# Learning from Edits: A Minibinder Against a NERD Domain Protein

What makes one small protein sit better than another on the same surface? Our target is a bacterial NERD domain-containing protein, perhaps just one domain of it; NERD stands for nuclease-related domain. Every structure and every outcome here is computed, the binding calls being derived from predicted complexes, and nothing has been measured.

The target's sequence: MSHLQVDSLRFTFAPTVVAQRYDTWQHYTTVWNAAGRQKGIDVVAVESVAASTTTWLIEAKDFRIITQPPRPSNIAGLPKTVADKVRDTVTGLADAALNAADAAEKNHATNALAAPAKRVVLHLEPHVGPHSVLFPAGFSASVLQQLKQLVNTIDPNPLVLNIANTPAAGVPWSVA

The binder is a minibinder of 64 residues, and this is the starting design: SRRRIRRLRRRLARKADRRVPYLSPDKRARVVAEALLVVMMSPENADDDAFMDRLIDVVAEWYQ

This is the structural model for those sequences.
């Protein structure tokens, strides 16, 4: 079992998974995004089961902890923001596989790119306090529908998950 | 449809005029535009006046 913290969310991965916080890589912070113009997802996880590998590209957004309402335009723009992060991450992994100074980052990038299946996951916790009107029923389904269009060339079947529905999704991790 | 969106916007505009009259016309228009984005993500709430009133109030917090 391995654990990764993303803000207030603790991801626990099955032993078949090697997962890293991509946006904390030395290559990402000092080279790829040194100018602050690139985007990176939170977690790159490589799952190996039998002779098959899958790369899971995971972004986490936890709106439960906000004290000020987010702008509706940022909420409506979330699928594009995630899709942009996914695309920039794939390009950034390609650069890291060639150029990363840290051997562990270089090897993880190489393995992540080599996986024949790449899956996109948005872990989304809507706000449940006084601003919950901004996250109405159907919000997650609307986000999924838009995300599906935006990342189709990478993953035609992305996931939008939360703590409650992650176990039923059959992914090799849990979140608390 | 475009007709439904225009009706929703007008309804939200009337609500904003009543609920946040202290905001300038430009700010109320921004509140309406942003509230409309949320209603369009959850069309089943479009006939719920209490929902739309709360939505106007929450969105207006950005412009106070």
């Amino acid at each position: 079992m391995s654990h990764l913290q993303v803000d207030s969310l603790r991801f626990t991965f099955a032993p078949t998974v090697v997962a890293q916080r991509y946006d904390t890589w030395q290559h990402y912070t000092t080279v790829w995004n040194a100018a602050g113009r690139q985007k990176g997802i939170d977690v790159v996880a490589v799952e190996s089961v039998a002779a098959s590998t899958t790369t899971w590209l995971i972004e986490a957004k936890d709106f439960r902890i906000i004290t000020q309402p987010p702008r509706p335009s940022n909420i409506a723009g979330l699928p594009k923001t995630v899709a942009d992060k996914v695309r920039d991450t794939v390009t950034g992994l390609a650069d890291a596989a060639l150029n990363a100074a840290d051997a562990a980052e270089k090897n993880h990038a190489t393995n992540a790119l080599a996986a024949p299946a790449k899956r996109v996951v948005l872990h989304l916790e809507p706000h449940v306090g006084p601003h919950s009107v901004l996250f109405p029923a159907g919000f997650s389904a609307s986000v999924l529908q838009q995300l599906k269009q935006l990342v189709n060339t990478i993953d035609p079947n992305p996931l939008v998950l939360n703590i409650a529905n992650t176990p039923a999704a059959g992914v090799p991790w849990s979140v608390a | 449809s475009r007709r439904r969106i225009r009706r929703l916007r007008r309804r939200l505009a009337r609500k904003a005029d009543r609920r946040v009259p202290y905001l300038s016309p430009d700010k109320r228009a921004r509140v309406v535009a942003e509230a409309l984005l949320v209603v369009m993500m959850s069309p089943e709430n479009a006939d719920d006046d209490a929902f739309m009133d709360r939505l106007i109030d929450v969105v207006a917090e950005w412009y106070q």

How does it sit? Helices 2 and 3 face the target, while helix 1 shows no contact with it. The target's surface is largely greasy and rich in proline. One side of it runs from P69 through A76, and the other from P130 to Q146.

From helix 2, the binder's E34 forms a salt bridge with the target's R71 and touches P72. L37, V38 and M41 rest on greasy residues such as P72, A76, L134 and F139. S42, in the loop after helix 2, hydrogen-bonds to the backbone of A137. From helix 3, F51, R54, L55 and V58 gather around V133, V59 meets P72, and W62 covers P69, P70 and R71. Y63 hydrogen-bonds to R71.

Each trial below is compared with the working design, the best one so far.

## Trial 1: L55V

What happens if L55, in the middle of helix 3, becomes a valine, which is also greasy but smaller?

Result: L55V is predicted to diminish binding, so the working design stays as it is. L55 rests against the target's V133, and the model finds no settled placement for V55. The likely reason is size: valine has less side chain to offer a greasy neighbor.

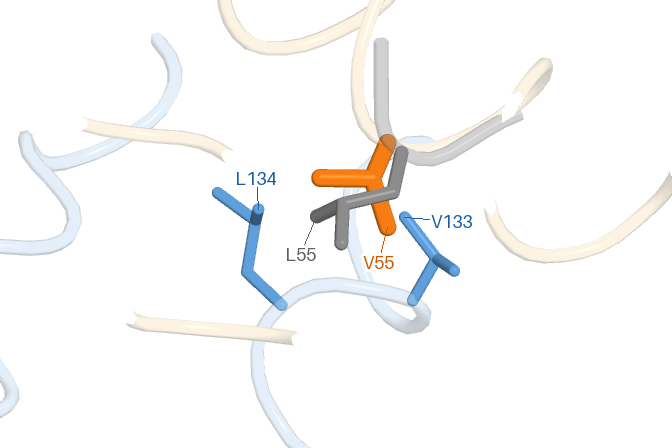
Close-up of L55V near the target's V133 and L134, with the old side chain in gray, the new one in orange and the target's residues in blue. In every panel, a dashed line is a polar contact in that particular model; a bond that most other predictions lack is treated as absent in the text.

## Trial 2: E34D, E44Q

Two edits arrive together. E34D, on helix 2, keeps the negative charge on a shorter side chain; E44Q, in the loop after that helix, swaps a charge for a neutral amide. What does the pair do?

Result: together they are predicted to boost binding, and both are carried forward. The contacts shift in both directions. D34 still touches P72 but loses the salt bridge with R71, and Y63 loses its hydrogen bond to R71. In the loop, E44 has only a marginal contact with A137 and G138, whereas Q44 hydrogen-bonds to the backbone of A137, and so now does N45. The new loop bonds may outweigh the lost ones, but nothing here separates the two edits.

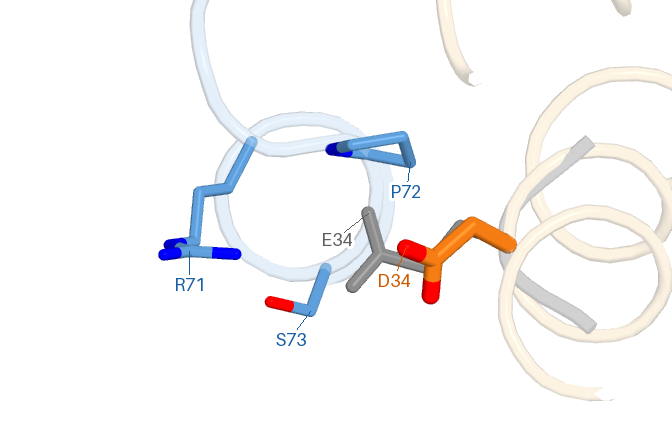
Close-up of E34D near the target's R71, P72 and S73.

## Trial 3: N45Y

N45 is next to Q44 in the loop. What if it becomes tyrosine, much larger and aromatic?

Result: the edit is predicted to be harmful, and N45 stays. The contacts don't explain this. Y45 keeps the hydrogen bond to the backbone of A137 and even adds a contact with P136. An extra contact, then, is no guarantee of a better prediction.

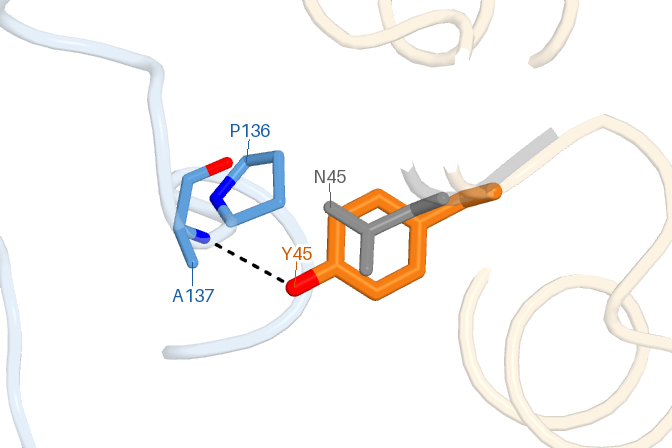
Close-up of N45Y near the target's P136 and A137.

## Trial 4: D34W, W62Q

Here a tryptophan comes and a tryptophan goes: D34W puts one on helix 2, and W62Q replaces one near the end of helix 3 with a polar amide. Does the exchange pay?

Result: binding is predicted to be greatly diminished, and neither edit is kept. In the working design D34 touches P72, while W62 hydrogen-bonds to the backbone of P69 and covers P69, P70 and R71. The model settles on no placement for either new side chain. The pair removes a charge at one site and a large greasy surface at the other, and this trial can't say which loss matters more.

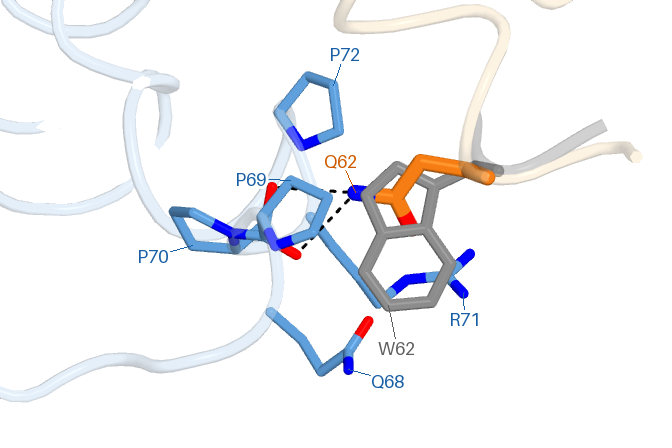
Close-up of W62Q near the target's Q68, P69, P70, R71 and P72.

## Trial 5: D34V

Now position 34 changes alone. Would valine, similar in size to aspartate but greasy and uncharged, suit a residue that touches a proline?

Result: D34V is predicted to be very harmful, and D34 stays. D34's listed contact is with P72, which might seem to invite a greasy side chain, yet V34 has no confident placement. Because the two side chains are close in size, the lost negative charge is the likelier cause. R71, which is positively charged, is P72's neighbor in the chain, though D34 shows no salt bridge to it.

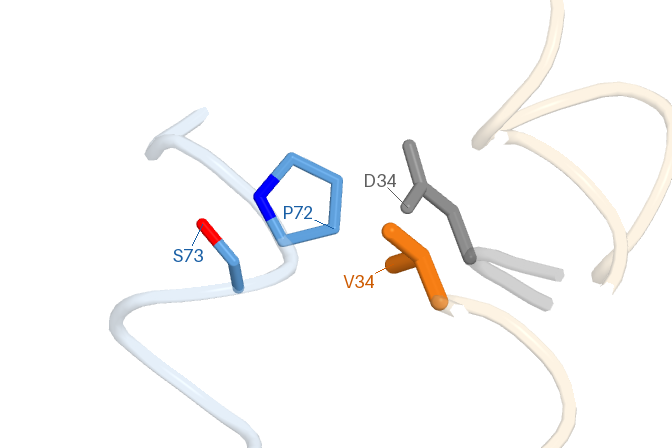
Close-up of D34V near the target's P72 and S73.

## Trial 6: L55E

Back to helix 3. What if L55 becomes glutamate, which is long enough but charged?

Result: a large loss, with L55E predicted to diminish binding severely, so L55 remains. The leucine meets V133, a greasy residue that can't pair with a charge, and E55 finds no reliable position. The probable reason is the cost of bringing a charge to a greasy contact.

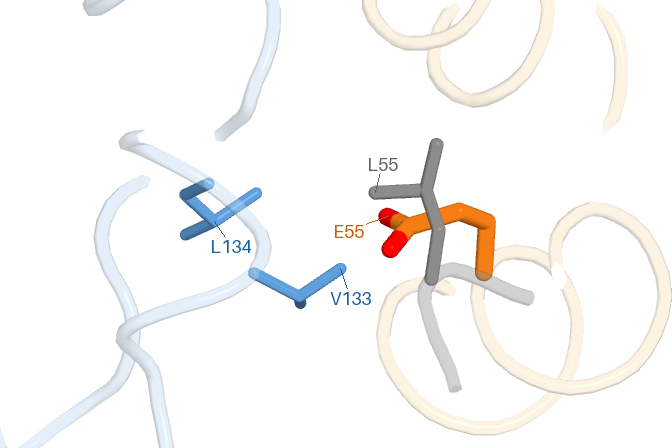
Close-up of L55E near the target's V133 and L134.

## Trial 7: W62L

W62 changes alone this time, to leucine: still greasy, but smaller and without the ring. Is that a loss or a gain?

Result: W62L is predicted to be helpful and joins the working design. On contacts alone, that is a surprise. L62 keeps P69 and R71 but gives up P70 and the hydrogen bond to the backbone of P69, and N45 loses its hydrogen bond to A137. The contacts don't account for the gain; perhaps a smaller greasy side chain simply fits this edge more easily.

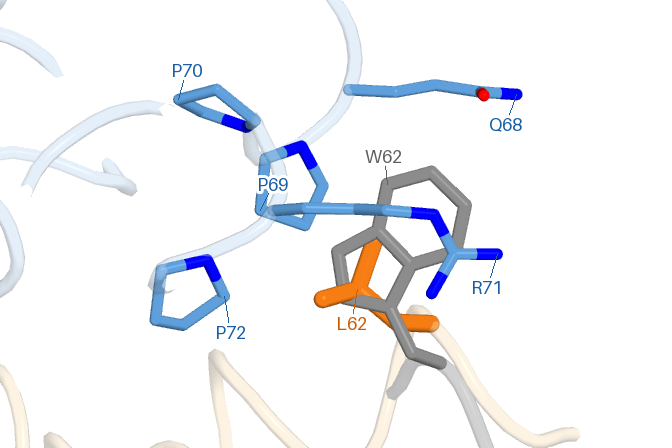
Close-up of W62L near the target's Q68, P69, P70, R71 and P72.

## Trial 8: V38I

V38 sits on helix 2, facing the target. What does one more carbon do, when valine becomes isoleucine?

Result: the edit is predicted to boost binding, and I38 is carried forward. V38 touches P72, L134 and P136; I38 keeps all three and adds I75. Elsewhere, L62 gains P72 while E61 loses P69. The likely reason is that the slightly larger side chain covers more of a greasy patch.

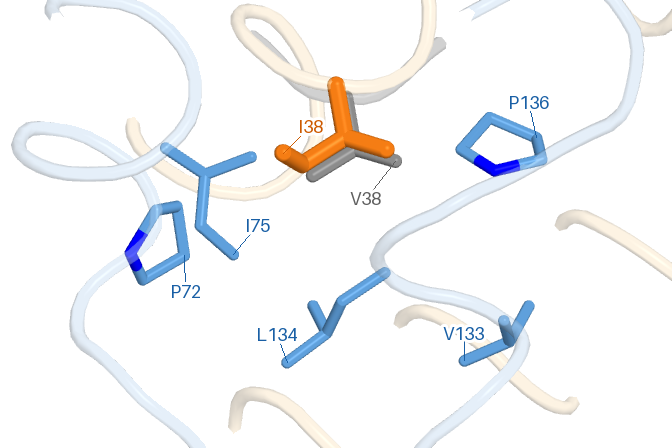
Close-up of V38I near the target's P72, I75, V133, L134 and P136.

## Trial 9: V59K

V59, on helix 3, also faces the target. Can it become lysine, long and positively charged?

Result: V59K is predicted to be very harmful, so V59 stays. The valine touches P72, while K59 has no dependable placement. A positive charge probably suits this greasy contact badly, and R71 close by in the chain carries the same charge.

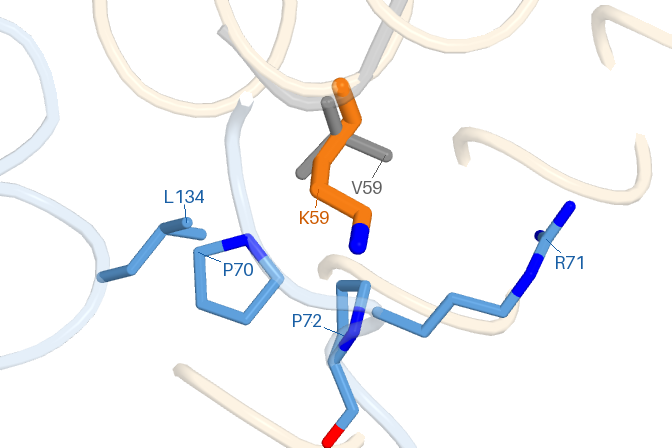
Close-up of V59K, with the variant laid onto the earlier design's pose, near the target's P70, R71, P72 and L134.

## Trial 10: R9Y, E61Q

One edit is on helix 1 and one on helix 3: R9Y trades a charge for an aromatic ring, and E61Q trades a charge for an amide of the same size. Does the pair matter?

Result: together they are predicted to be harmless, with binding about the same, and the working design is left unchanged. Position 9 has no steady contact before or after. E61 only grazes P69 and H131, and Q61 does likewise. Little contact changes, so little effect is unsurprising, although two small opposing effects could also cancel out.

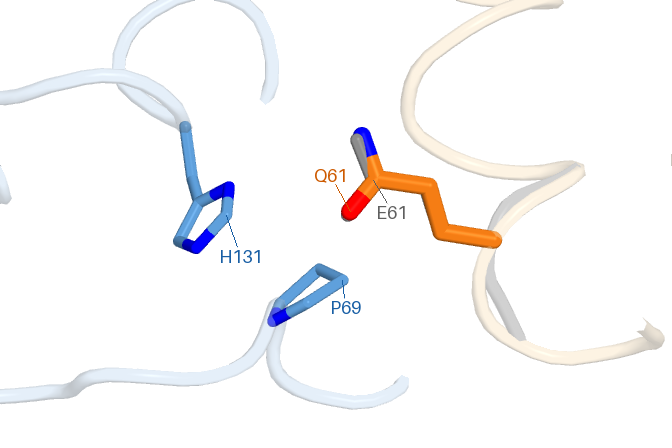
Close-up of E61Q near the target's P69 and H131.

## Trial 11: L55K, E61N

Suppose L55 becomes lysine while E61, two turns or so further along helix 3, becomes the shorter, neutral asparagine. What then?

Result: the pair is predicted to diminish binding by a large margin, and neither edit is kept. L55 loses its settled contact with V133, and E61 its slight touch on P69 and H131. A charge facing V133 is the natural suspect, but E61N comes along with it, so the blame can't be fixed.

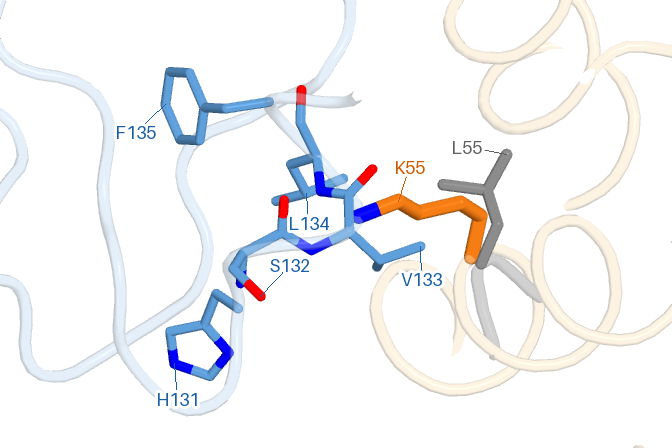
Close-up of L55K, with the variant laid onto the earlier design's pose, near the target's H131, S132, V133, L134 and F135.

## Trial 12: A50E

A50 sits at the start of helix 3. What does a larger, negatively charged glutamate do there?

Result: A50E is predicted to be harmless, leaving binding about where it was, and A50 stays. Neither side chain has a steady contact with the target, which probably explains why even a new charge makes little difference.

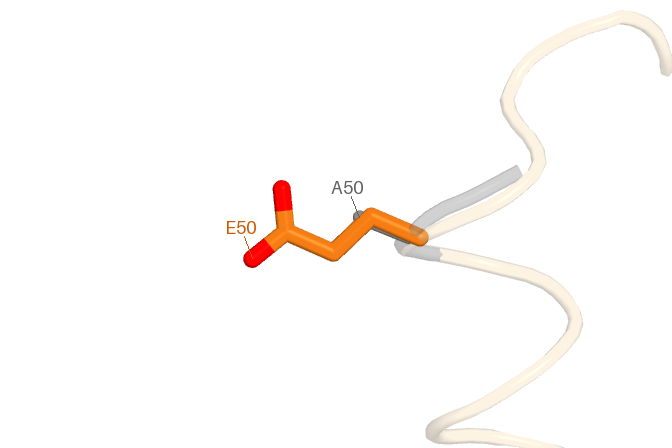
Close-up of A50E, where no target residue is close enough to be drawn.

## Trial 13: L55Y

Could L55 become tyrosine, aromatic and uncharged but bulkier, with a polar hydroxyl?

Result: no; L55Y is predicted to be very harmful, and leucine remains. The contact with V133 gives way to a side chain the model can't place with confidence. Tyrosine's bulk, its polar group or both may be at fault.

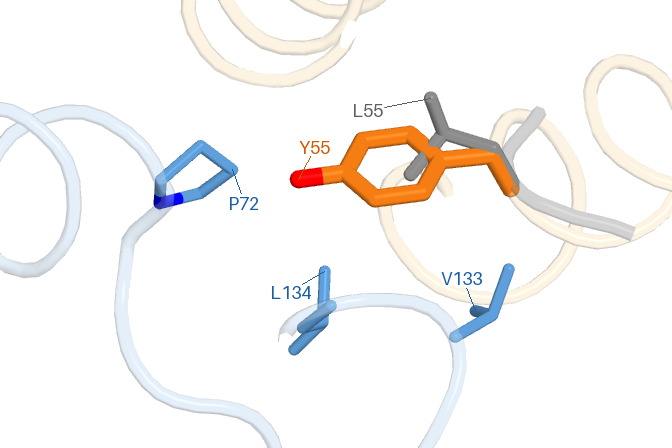
Close-up of L55Y near the target's P72, V133 and L134.

## Trial 14: V32A

V32 lies on helix 2. What if it is trimmed to alanine?

Result: predicted binding stays about the same, so V32A looks harmless, and V32 is kept. Neither residue has a steady contact with the target, so there is no direct contact to lose.

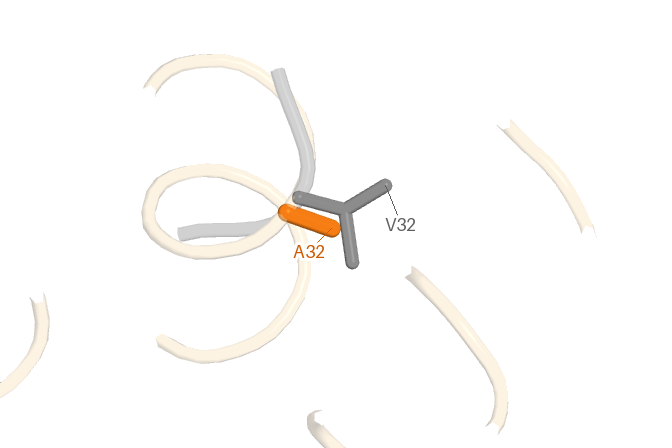
Close-up of V32A, where no target residue is close enough to be drawn.

## Trial 15: L55I, E61K

Isoleucine has the same number of carbons as leucine, but branches differently. What if L55I comes with E61K, which reverses a charge?

Result: the pair is predicted to be harmful, and the working design stands. I55 still touches V133, and K61 still grazes P69 and H131. The changes show elsewhere: M41 gains I75 but loses the hydrogen bond from its backbone to S142, and L62 loses P72. Those losses may contribute, but neither edit can be singled out.

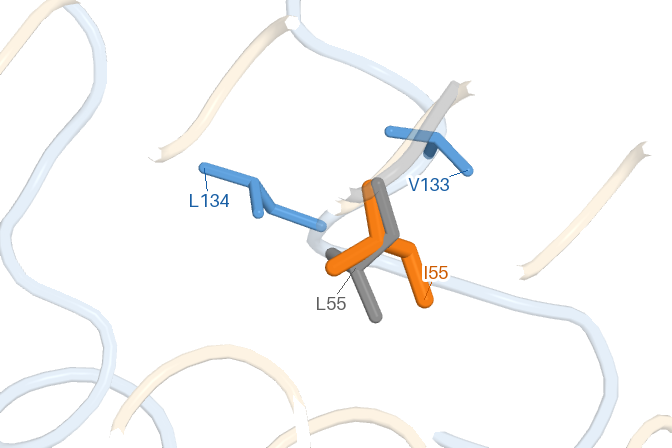
Close-up of L55I near the target's V133 and L134.

## Trial 16: Q44T, L62W

What if the loop's Q44 becomes the smaller threonine, while L62 returns to tryptophan?

Result: the two edits together are predicted to diminish binding, and neither is adopted. T44 has a weaker hold on A137 than Q44. W62 hydrogen-bonds to the backbone of P69 and P70 and covers P69, P70 and R71, but gives up L62's contact with P72. Position 62 gains contacts while the prediction worsens, so contacts alone don't settle it. The result agrees with W62L helping on its own, but Q44T may share the blame.

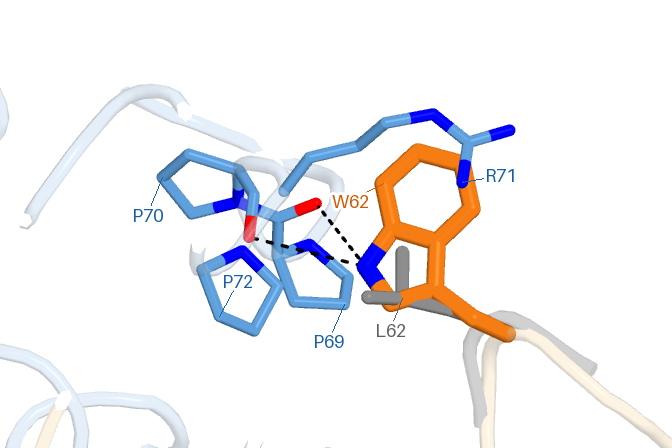
Close-up of L62W near the target's P69, P70, R71 and P72.

## Trial 17: D26E

D26 is at the start of helix 2. Does lengthening it to glutamate, with the same charge, change anything?

Result: hardly; D26E is predicted to be harmless, and D26 stays. Neither version has a steady contact with the target, and the charge is unchanged.

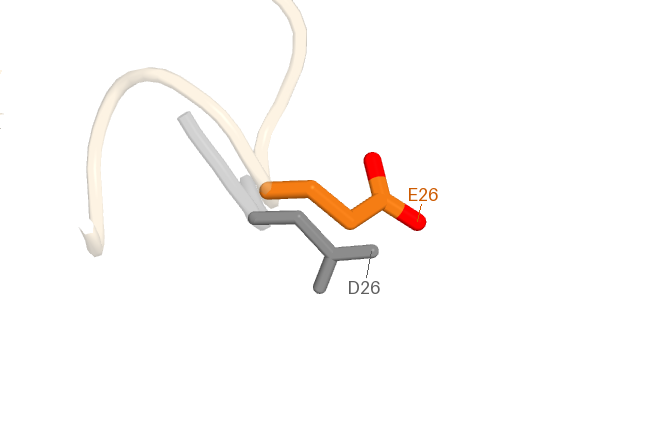
Close-up of D26E, where no target residue is close enough to be drawn.

## The final design

The best design overall is the one reached at trial 8, carrying E34D, V38I, E44Q and W62L. Its binding is predicted to be far better than the starting design's: SRRRIRRLRRRLARKADRRVPYLSPDKRARVVADALLIVMMSPQNADDDAFMDRLIDVVAELYQ

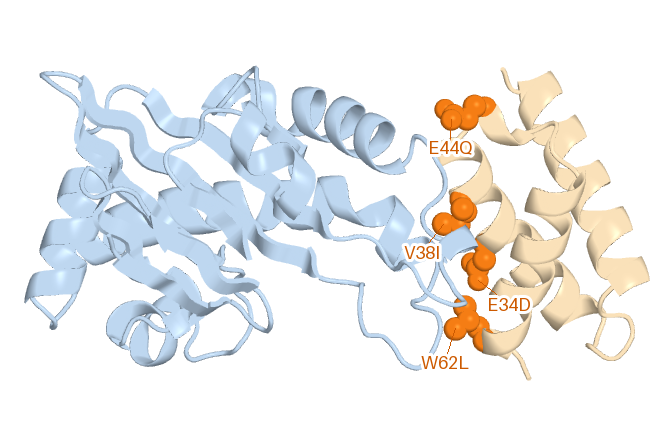
The whole final complex, with the target in pale blue, the binder in pale orange and the side chains that differ from the start as orange spheres.

## What this target wants from a binder

The predictions favor greasy side chains of fitted size on helices 2 and 3. Position 55, against V133, is the strictest: valine, glutamate and tyrosine each do worse alone, and lysine and isoleucine do worse alongside changes at 61. Leucine is the choice to keep. Position 38 favors isoleucine over valine, position 59 favors valine over lysine, and position 62 favors leucine over tryptophan.

Position 34 favors a negative charge over valine. Whether aspartate beats glutamate there is open, since E34D came with E44Q. In the loop, N45 is favored over tyrosine, while glutamine at 44 looks promising but was never tested alone.

L37, M41, S42, F51 and V58 also carry predicted contacts, but no trial changes them, so keeping them is the cautious choice. Positions 26, 32 and 50, away from the target, tolerate the edits tried.

What should be avoided? Above all, charges at 55 and 59, and the loss of charge at 34. Nor should contacts be trusted blindly: N45Y adds one and is predicted to do worse, while W62L gives some up and is predicted to do better.